Designing a minibinder for YlqD

The target is the YlqD protein from Selenomonas sp. oral taxon 149 str. 67H29BP.

Target sequence: MKINWKRKLYQEKYYMTQTSHIAERLEMLIRKNARVAQDQTAYLKQENEIRARYLEKQGILEKLDEQIAARESKRNTLEGMIQVVCGINGELVEFDEDLWSGLLDHICVKEDGQIVVVFKGGIEIGVDG

Starting minibinder: MIRLTAKLPDGRELTFYIPEEEPDPHSAFIAAIEEALKRQLIKEDEQLEKIIESHPEFFEENN

Computed backbone of the complex, before any changes:
Amino acid sequence: MKINWKRKLYQEKYYMTQTSHIAERLEMLIRKNARVAQDQTAYLKQENEIRARYLEKQGILEKLDEQIAARESKRNTLEGMIQVVCGINGELVEFDEDLWSGLLDHICVKEDGQIVVVFKGGIEIGVDG
Amino acid sequence: MIRLTAKLPDGRELTFYIPEEEPDPHSAFIAAIEEALKRQLIKEDEQLEKIIESHPEFFEENN
Repeated sequence: MKINWKRKLYQEKYYMTQTSHIAERLEMLIRKNARVAQDQTAYLKQENEIRARYLEKQGILEKLDEQIAARESKRNTLEGMIQVVCGINGELVEFDEDLWSGLLDHICVKEDGQIVVVFKGGIEIGVDG
Repeated sequence: MIRLTAKLPDGRELTFYIPEEEPDPHSAFIAAIEEALKRQLIKEDEQLEKIIESHPEFFEENN
């Protein structure tokens, strides 16, 4: 639940915390230029610098959001698989084909007799014996 | 000893040993699967925390 709390905080603060300070400065600069005479060369340079920082932050946020979403997707898959495995280990219920089809990708038998169980999500368990 | 090797998606390998005299090798195999899954879950949580900690400016309450 700690990770879900941080994800929720991140999403709720996304535009308020990551870009709001820079966006407020840009808005105030634009309003000042509309109401107060000032050097237009200096204004445009200042506006461009603030706008470039805004776009840079927005780009970082987009990449960060993608990374977080990918990690949470993997986490949710692993949690689901753990729940299934814990159910099997807790009681002697016969294997349900639908239950195992959600966990397994395939099983390989190698020439040396090693059995490799490949799970969805990329975990492989080899049995040496 | 029966040796189980779990390859995790991040390239780590976990090794489990089951005694040949183990009275319930099926449950021991399921326990190895569960441990490998739990280890990978911990790793994913650690990676997410590292991502968050590398950009603290995006997670502050007051900007």

Every structure and binding outcome described here is a computed prediction rather than a measurement.

1. The first candidate makes three changes to the binder, Pro9→Ser, Glu57→Tyr and Phe58→Ser, and predicted affinity falls sharply. In the starting design, Pro9 rests on target Gly122 and Ile123, while the loop residue Phe58 lies against target Gln18, Lys57, Ile60, Leu61 and Leu64. Serine probably cannot cover that largely greasy patch, but the candidate has no reliable pose in which to check. The starting design remains the reference.

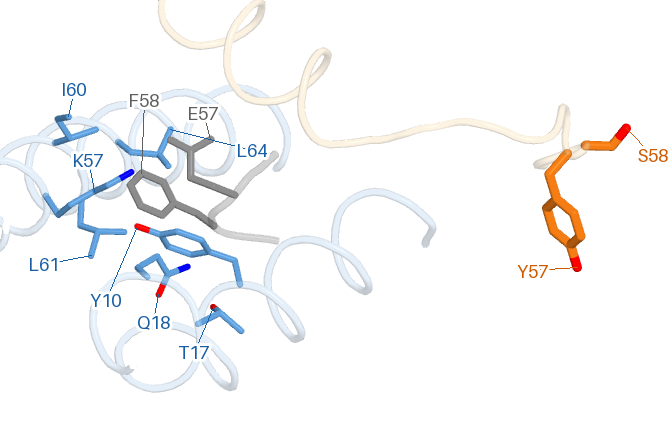
Phe58→Ser and Glu57→Tyr, laid onto the earlier pose near target Lys57, Ile60, Leu61 and Leu64, with old side chains gray, new ones orange and target residues blue. The close-ups each come from a single predicted structure, whose polar contacts are dashed; the text follows the consensus of the predictions, so the two can differ.

2. Arg3→Gln, Glu44→Gln and Leu48→Ile give a poorer predicted binder. Glu44, on the binder's main helix, forms a salt bridge with target Arg71 that a neutral glutamine cannot make. Arg3 binds target Asp128 through its backbone, and Leu48 touches target Ile3 and Ile68. The lost charge is one possible cause, though the new pose is too uncertain to say.

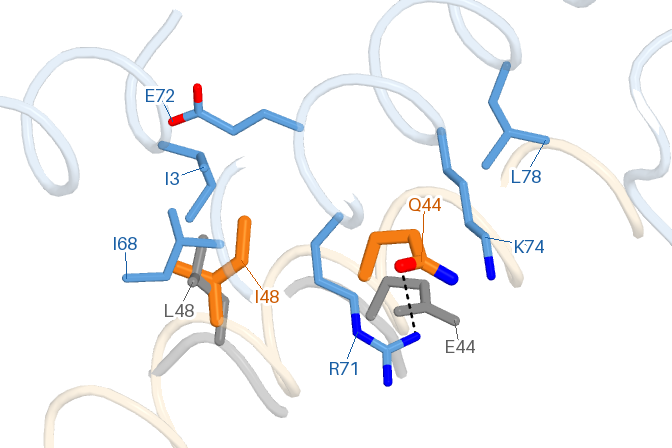
Leu48→Ile and Glu44→Gln, with target Ile3, Ile68, Arg71 and Lys74.

3. With Leu4→Phe, Lys7→His and Glu49→Asp, the modelled interface deteriorates. The first two sit on the binder strand that pairs with a target strand: Leu4 leans on target Val127, and Lys7 makes a backbone hydrogen bond with target Glu124. Glu49 only grazes the target. Rings might fit this pairing poorly, but no dependable pose emerges to test that.

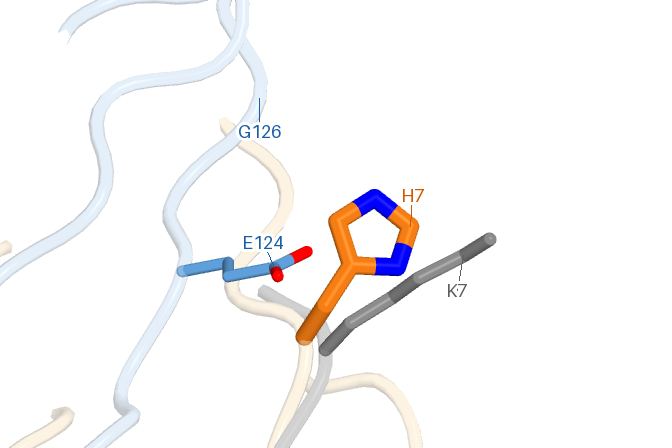
Lys7→His beside target Glu124 and Gly126.

4. Next come Asp24→Asn, Glu34→Leu and Leu48→Ile, and predicted affinity rises. Glu34 held a charge against target Val85 and Cys86; leucine keeps both contacts and adds target Ile82, which the binder's Lys38 gives up. Ile48 retains target Ile3 but trades Ile68 for Arg71 and Glu72, while the binder's Ile51 picks up Ile68. Position 24 stays off the interface. Matching a nonpolar side chain to a nonpolar patch is a plausible source of the gain, although no change is tested alone. All three carry forward into the new reference.

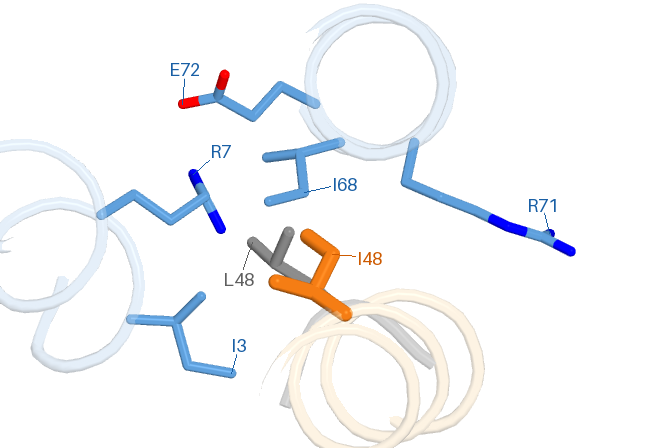
Leu48→Ile among target Ile3, Ile68, Arg71 and Glu72.

5. Gln47→Asp leaves predicted affinity about the same. Glutamine already lies against target Arg71, and aspartate adds a salt bridge to it. The binder's Glu44 already pairs with that arginine, so a second acid may have little to offer. The reference keeps Gln47.

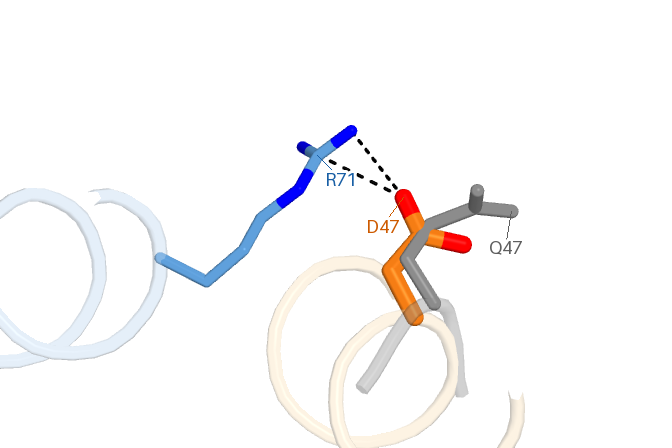
Gln47→Asp next to target Arg71.

6. After the single change Ala36→Leu, predicted affinity is lower. The small helix residue Ala36 sits against target Ile123, whereas leucine contacts Ile125 instead. Its neighbors suffer too: the binder's Leu8 and Pro9 lose target Ile123, and its Ile33 loses target Ile125. The larger side chain seems to crowd the junction where the binder's helix and strand meet the target.

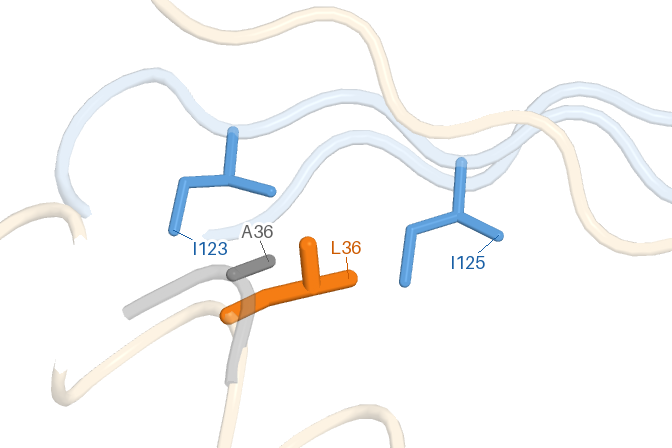
Ala36→Leu with target Ile123 and Ile125.

7. Combining Ala36→Val, Glu44→Asp and Asp45→Gln makes a poorer predicted binder. Val36 still touches target Ile123, but the binder's Leu37 no longer does, which again suggests crowding. Asp44 keeps the salt bridge to target Arg71 without reaching Lys74. Gln45 gives up the bridge to target Arg75 and meets Tyr10. Further new contacts with target Tyr10 and Tyr14 evidently do not compensate, and any of the three changes could contribute.

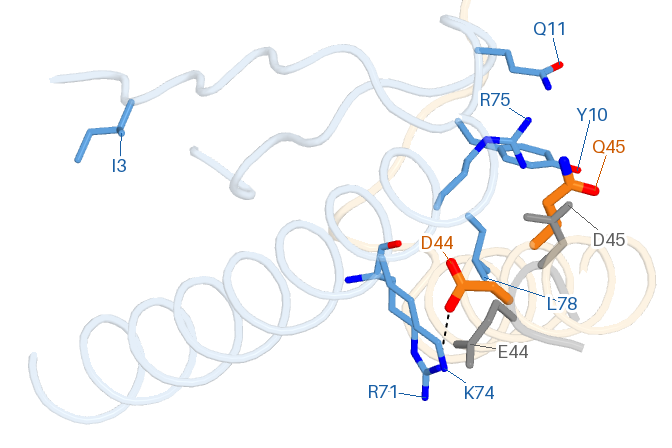
Glu44→Asp and Asp45→Gln near target Tyr10, Arg71, Lys74 and Arg75.

8. This candidate carries Ile33→Phe, Glu44→Lys and Ile51→Trp, and its modelled interface deteriorates badly. Phe33 adds target Val85, Leu103 and Ile123 to the Phe119 and Ile125 that isoleucine touched. Trp51 also spreads further, hydrogen bonding to target Gln67. Lys44, however, loses the salt bridge to target Arg71 and brings a positive charge to an already positive surface. Repulsion, excess bulk or both may outweigh the added contacts.

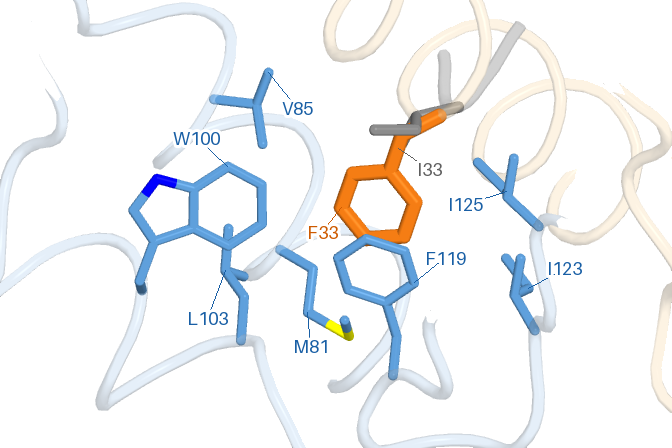
Ile33→Phe among target Val85, Leu103, Phe119, Ile123 and Ile125.

9. Lys7→Thr, Arg39→Ala and Phe59→Tyr yield a better predicted binder. Threonine, which generally suits strands, preserves the backbone hydrogen bond to target Glu124. Position 39 has no lasting contact either way, and Tyr59 keeps target Tyr10 while letting go of Ile68. Elsewhere, the binder's Leu4 gains target Ile125 and its Glu44 forms a salt bridge with target Lys74. A better-seated strand may help, but the contacts single out no cause. This candidate becomes the reference, with all three changes.

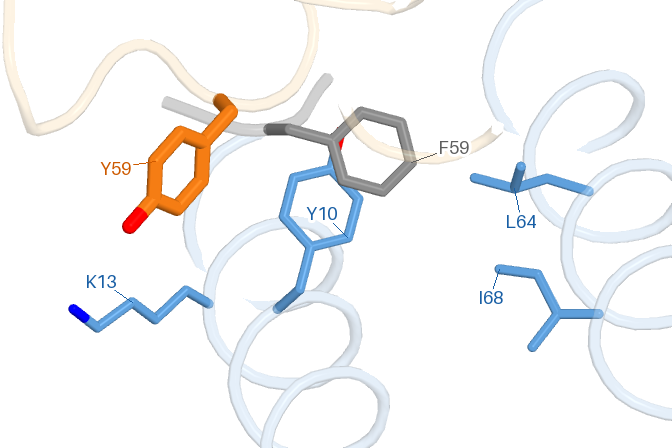
Phe59→Tyr near target Tyr10, Leu64 and Ile68.

10. Predicted affinity barely moves with Lys50→Arg. Neither side chain on this helix position holds a contact with the target, and the charge is conserved. The bridge from the binder's Glu44 to target Lys74 disappears at no evident cost. Lys50 stays.

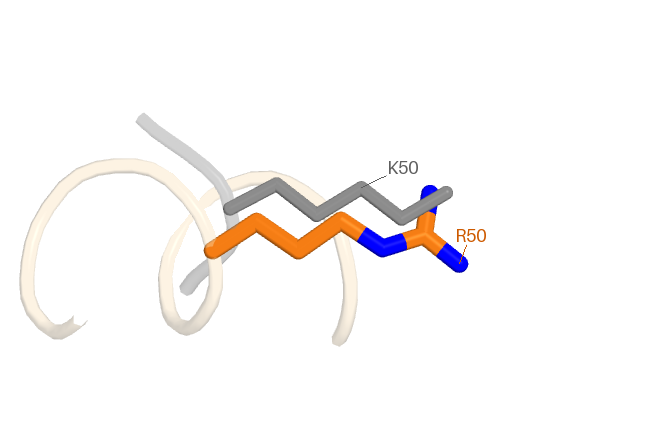
Lys50→Arg, with no target residue close enough to draw.

11. With Thr5→Ala, Leu8→Ile and Leu41→Trp, predicted affinity is far lower. In the reference, Thr5 makes a backbone hydrogen bond with target Gly126, Leu8 rests on target Ile123, and Leu41 fits against target Arg75 and Ile82. Tryptophan may be too large there, and alanine is a weaker strand former than threonine. Both ideas are conjecture, since the candidate cannot be placed with confidence.

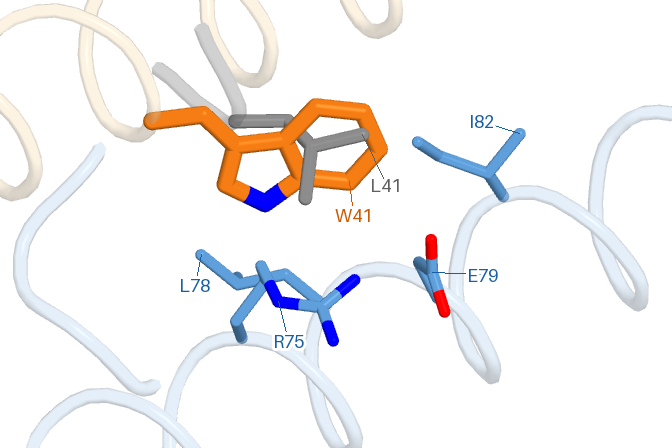
Leu41→Trp facing target Arg75, Leu78, Glu79 and Ile82.

12. The changes Arg3→Phe, Tyr59→Phe and Glu61→Lys produce a comparable predicted binder. Phe3 keeps the backbone hydrogen bond to target Asp128 but loses the salt bridge arginine makes with it in the reference. Phe59 moves from target Tyr10 to Trp5, Arg7, Leu61, Leu64 and Ile68, and the binder's Pro56 and Phe58 hydrogen bond to target Lys8. Lys61 only brushes the target. The rearranged tail brings no net gain, so the reference stands.

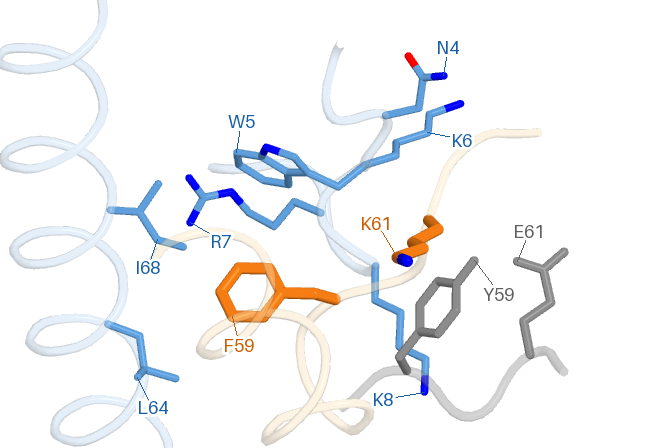
Tyr59→Phe and Glu61→Lys, with the old binder laid onto the new pose near target Trp5, Arg7, Leu64 and Ile68.

13. Ala6→His, Thr7→Asn and Glu44→Trp send predicted affinity steeply down. Tryptophan cannot reproduce Glu44's salt bridges with target Arg71 and Lys74. On the strand, histidine adds bulk where Ala6 just skims target Glu124 and Ile125, and asparagine is less suited to strands than threonine. Without a trustworthy pose, these possibilities cannot be separated.

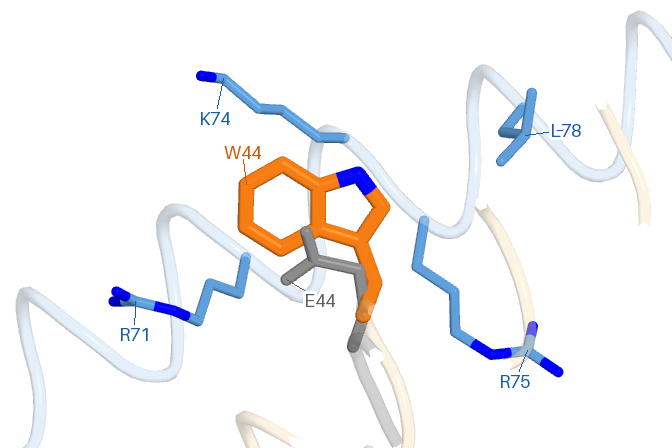
Glu44→Trp with target Arg71, Lys74, Arg75 and Leu78.

14. The modelled interface is about as good after Leu14→Ile, His26→Val and Ile42→Glu. Positions 14 and 42 make no persistent contact before or after. Val26 loses the contact histidine made with target Leu92, which suggests that this end of the binder's helix contributes little. None of the three is kept.

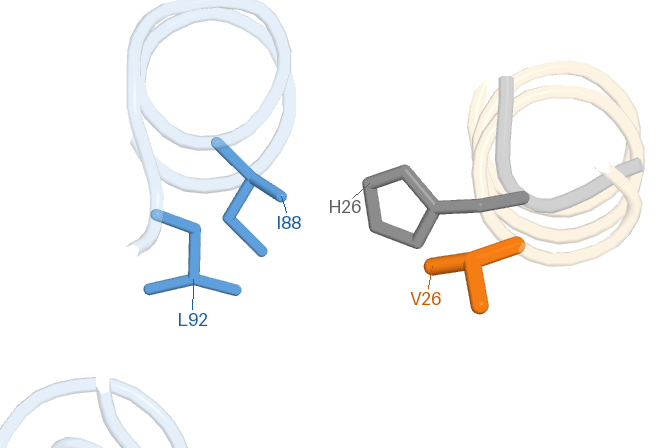
His26→Val near target Ile88 and Leu92.

15. For Leu4→Met, Leu41→Ala and Glu44→Asp, predicted affinity falls. Met4 keeps target Val127 but loses Ile125. Ala41 no longer reaches target Ile82 and scarcely meets Arg75, while Asp44 bridges to target Arg71 alone. Each change gives up some contact, so the loss may be shared.

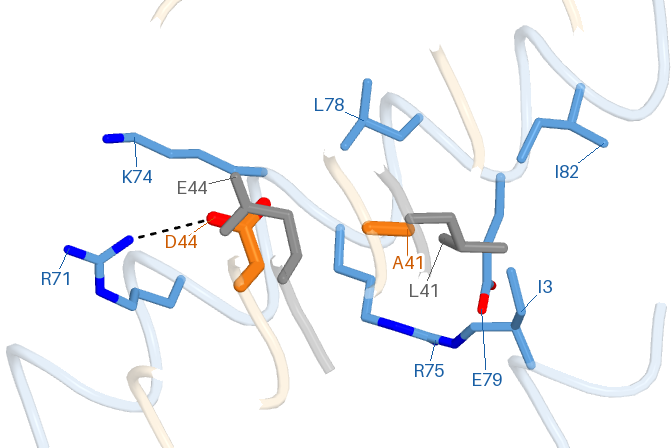
Glu44→Asp and Leu41→Ala along target Arg71, Lys74, Arg75 and Ile82.

16. On its own, Phe58→Tyr leaves predicted affinity essentially unchanged. The ring keeps target Tyr14, Lys57 and Ile60, exchanging Gln18 for Leu61 and Leu64. Either aromatic residue seems able to cover this patch, and the reference retains phenylalanine.

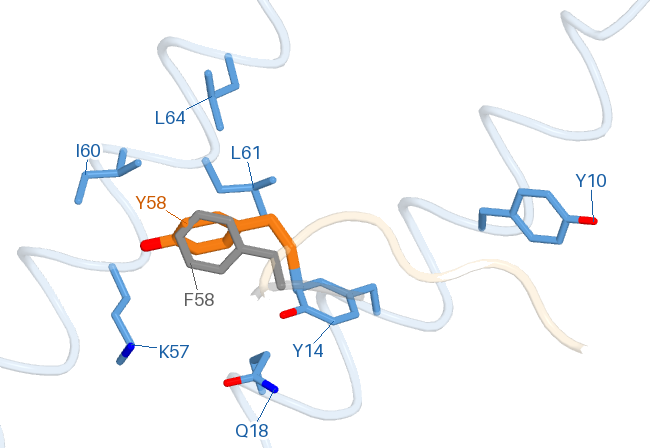
Phe58→Tyr among target Tyr14, Lys57, Ile60, Leu61 and Leu64.

17. The modelled interface improves with Ile33→Leu. Leucine holds on to target Phe119 and Ile125 and adds Val85, while the binder's Phe29 gains target Val117. Leucine is the same size as isoleucine but branches farther from the backbone, so it probably fits this hydrophobic pocket better. Phenylalanine also reached Val85, in the much poorer candidate 8, so that contact is no guarantee. Leu33 joins the reference.

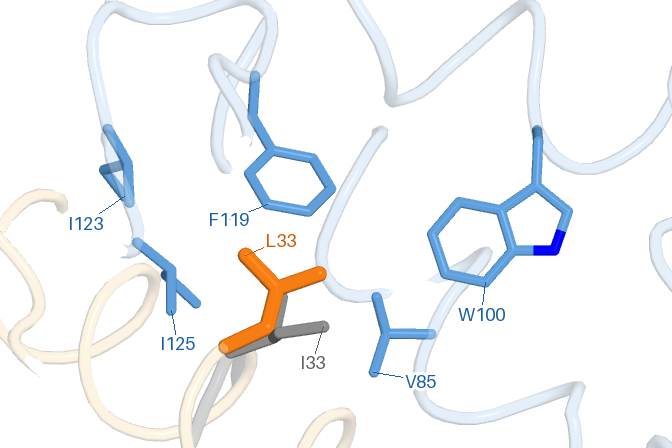
Ile33→Leu with target Val85, Phe119 and Ile125.

18. Arg3→Gln, Leu37→Phe and Ile48→Thr result in lower predicted affinity. Gln3 keeps the backbone bond to target Asp128 but not the salt bridge, a loss that candidate 12 tolerated. Phe37 adds target Val85 and Phe119, yet the binder's Phe29 loses target Val117 and its Ala36 loses target Ile123, hinting at crowding. The smaller, polar Thr48 largely withdraws from target Arg71 and Glu72. The reference is unchanged.

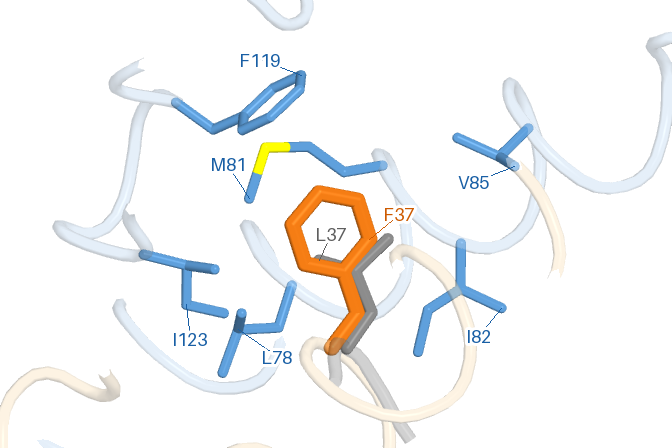
Leu37→Phe among target Met81, Ile82, Val85, Phe119 and Ile123.

Candidate 17 is the best design overall and a far better predicted binder than the start, with a confidently modelled interface. It carries Lys7→Thr, Asp24→Asn, Ile33→Leu, Glu34→Leu, Arg39→Ala, Leu48→Ile and Phe59→Tyr.

Final sequence: MIRLTATLPDGRELTFYIPEEEPNPHSAFIAALLEALKAQLIKEDEQIEKIIESHPEFYEENN

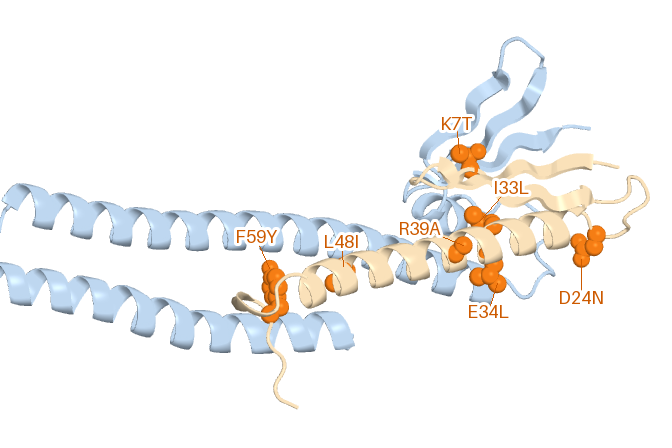
The final complex, with the target pale blue, the binder pale orange and side chains that differ from the start as orange spheres.

The predictions favor a binder whose strand pairs, through the backbones of positions 3, 5 and 7, with target Asp128, Gly126 and Glu124. Beside it, the helix should offer medium-sized hydrophobic side chains to target Ile82, Val85, Phe119, Ile123 and Ile125: leucines at 33, 34, 37 and 41, with a small alanine at 36. The clearest evidence is for Leu33 and Ala36, where changes were tested singly.

Farther along, the models favor acidic Glu44 and Asp45 opposite target Arg71 and Arg75, a hydrophobic residue at 48, and aromatic rings at 58 and 59 near target Leu61 and Leu64. They argue against enlarging position 36 and, more tentatively, against large rings at 33, 37 or 41, or shrinking 41 or 58. Every candidate that replaces Glu44 is a poorer predicted binder, though always alongside other changes.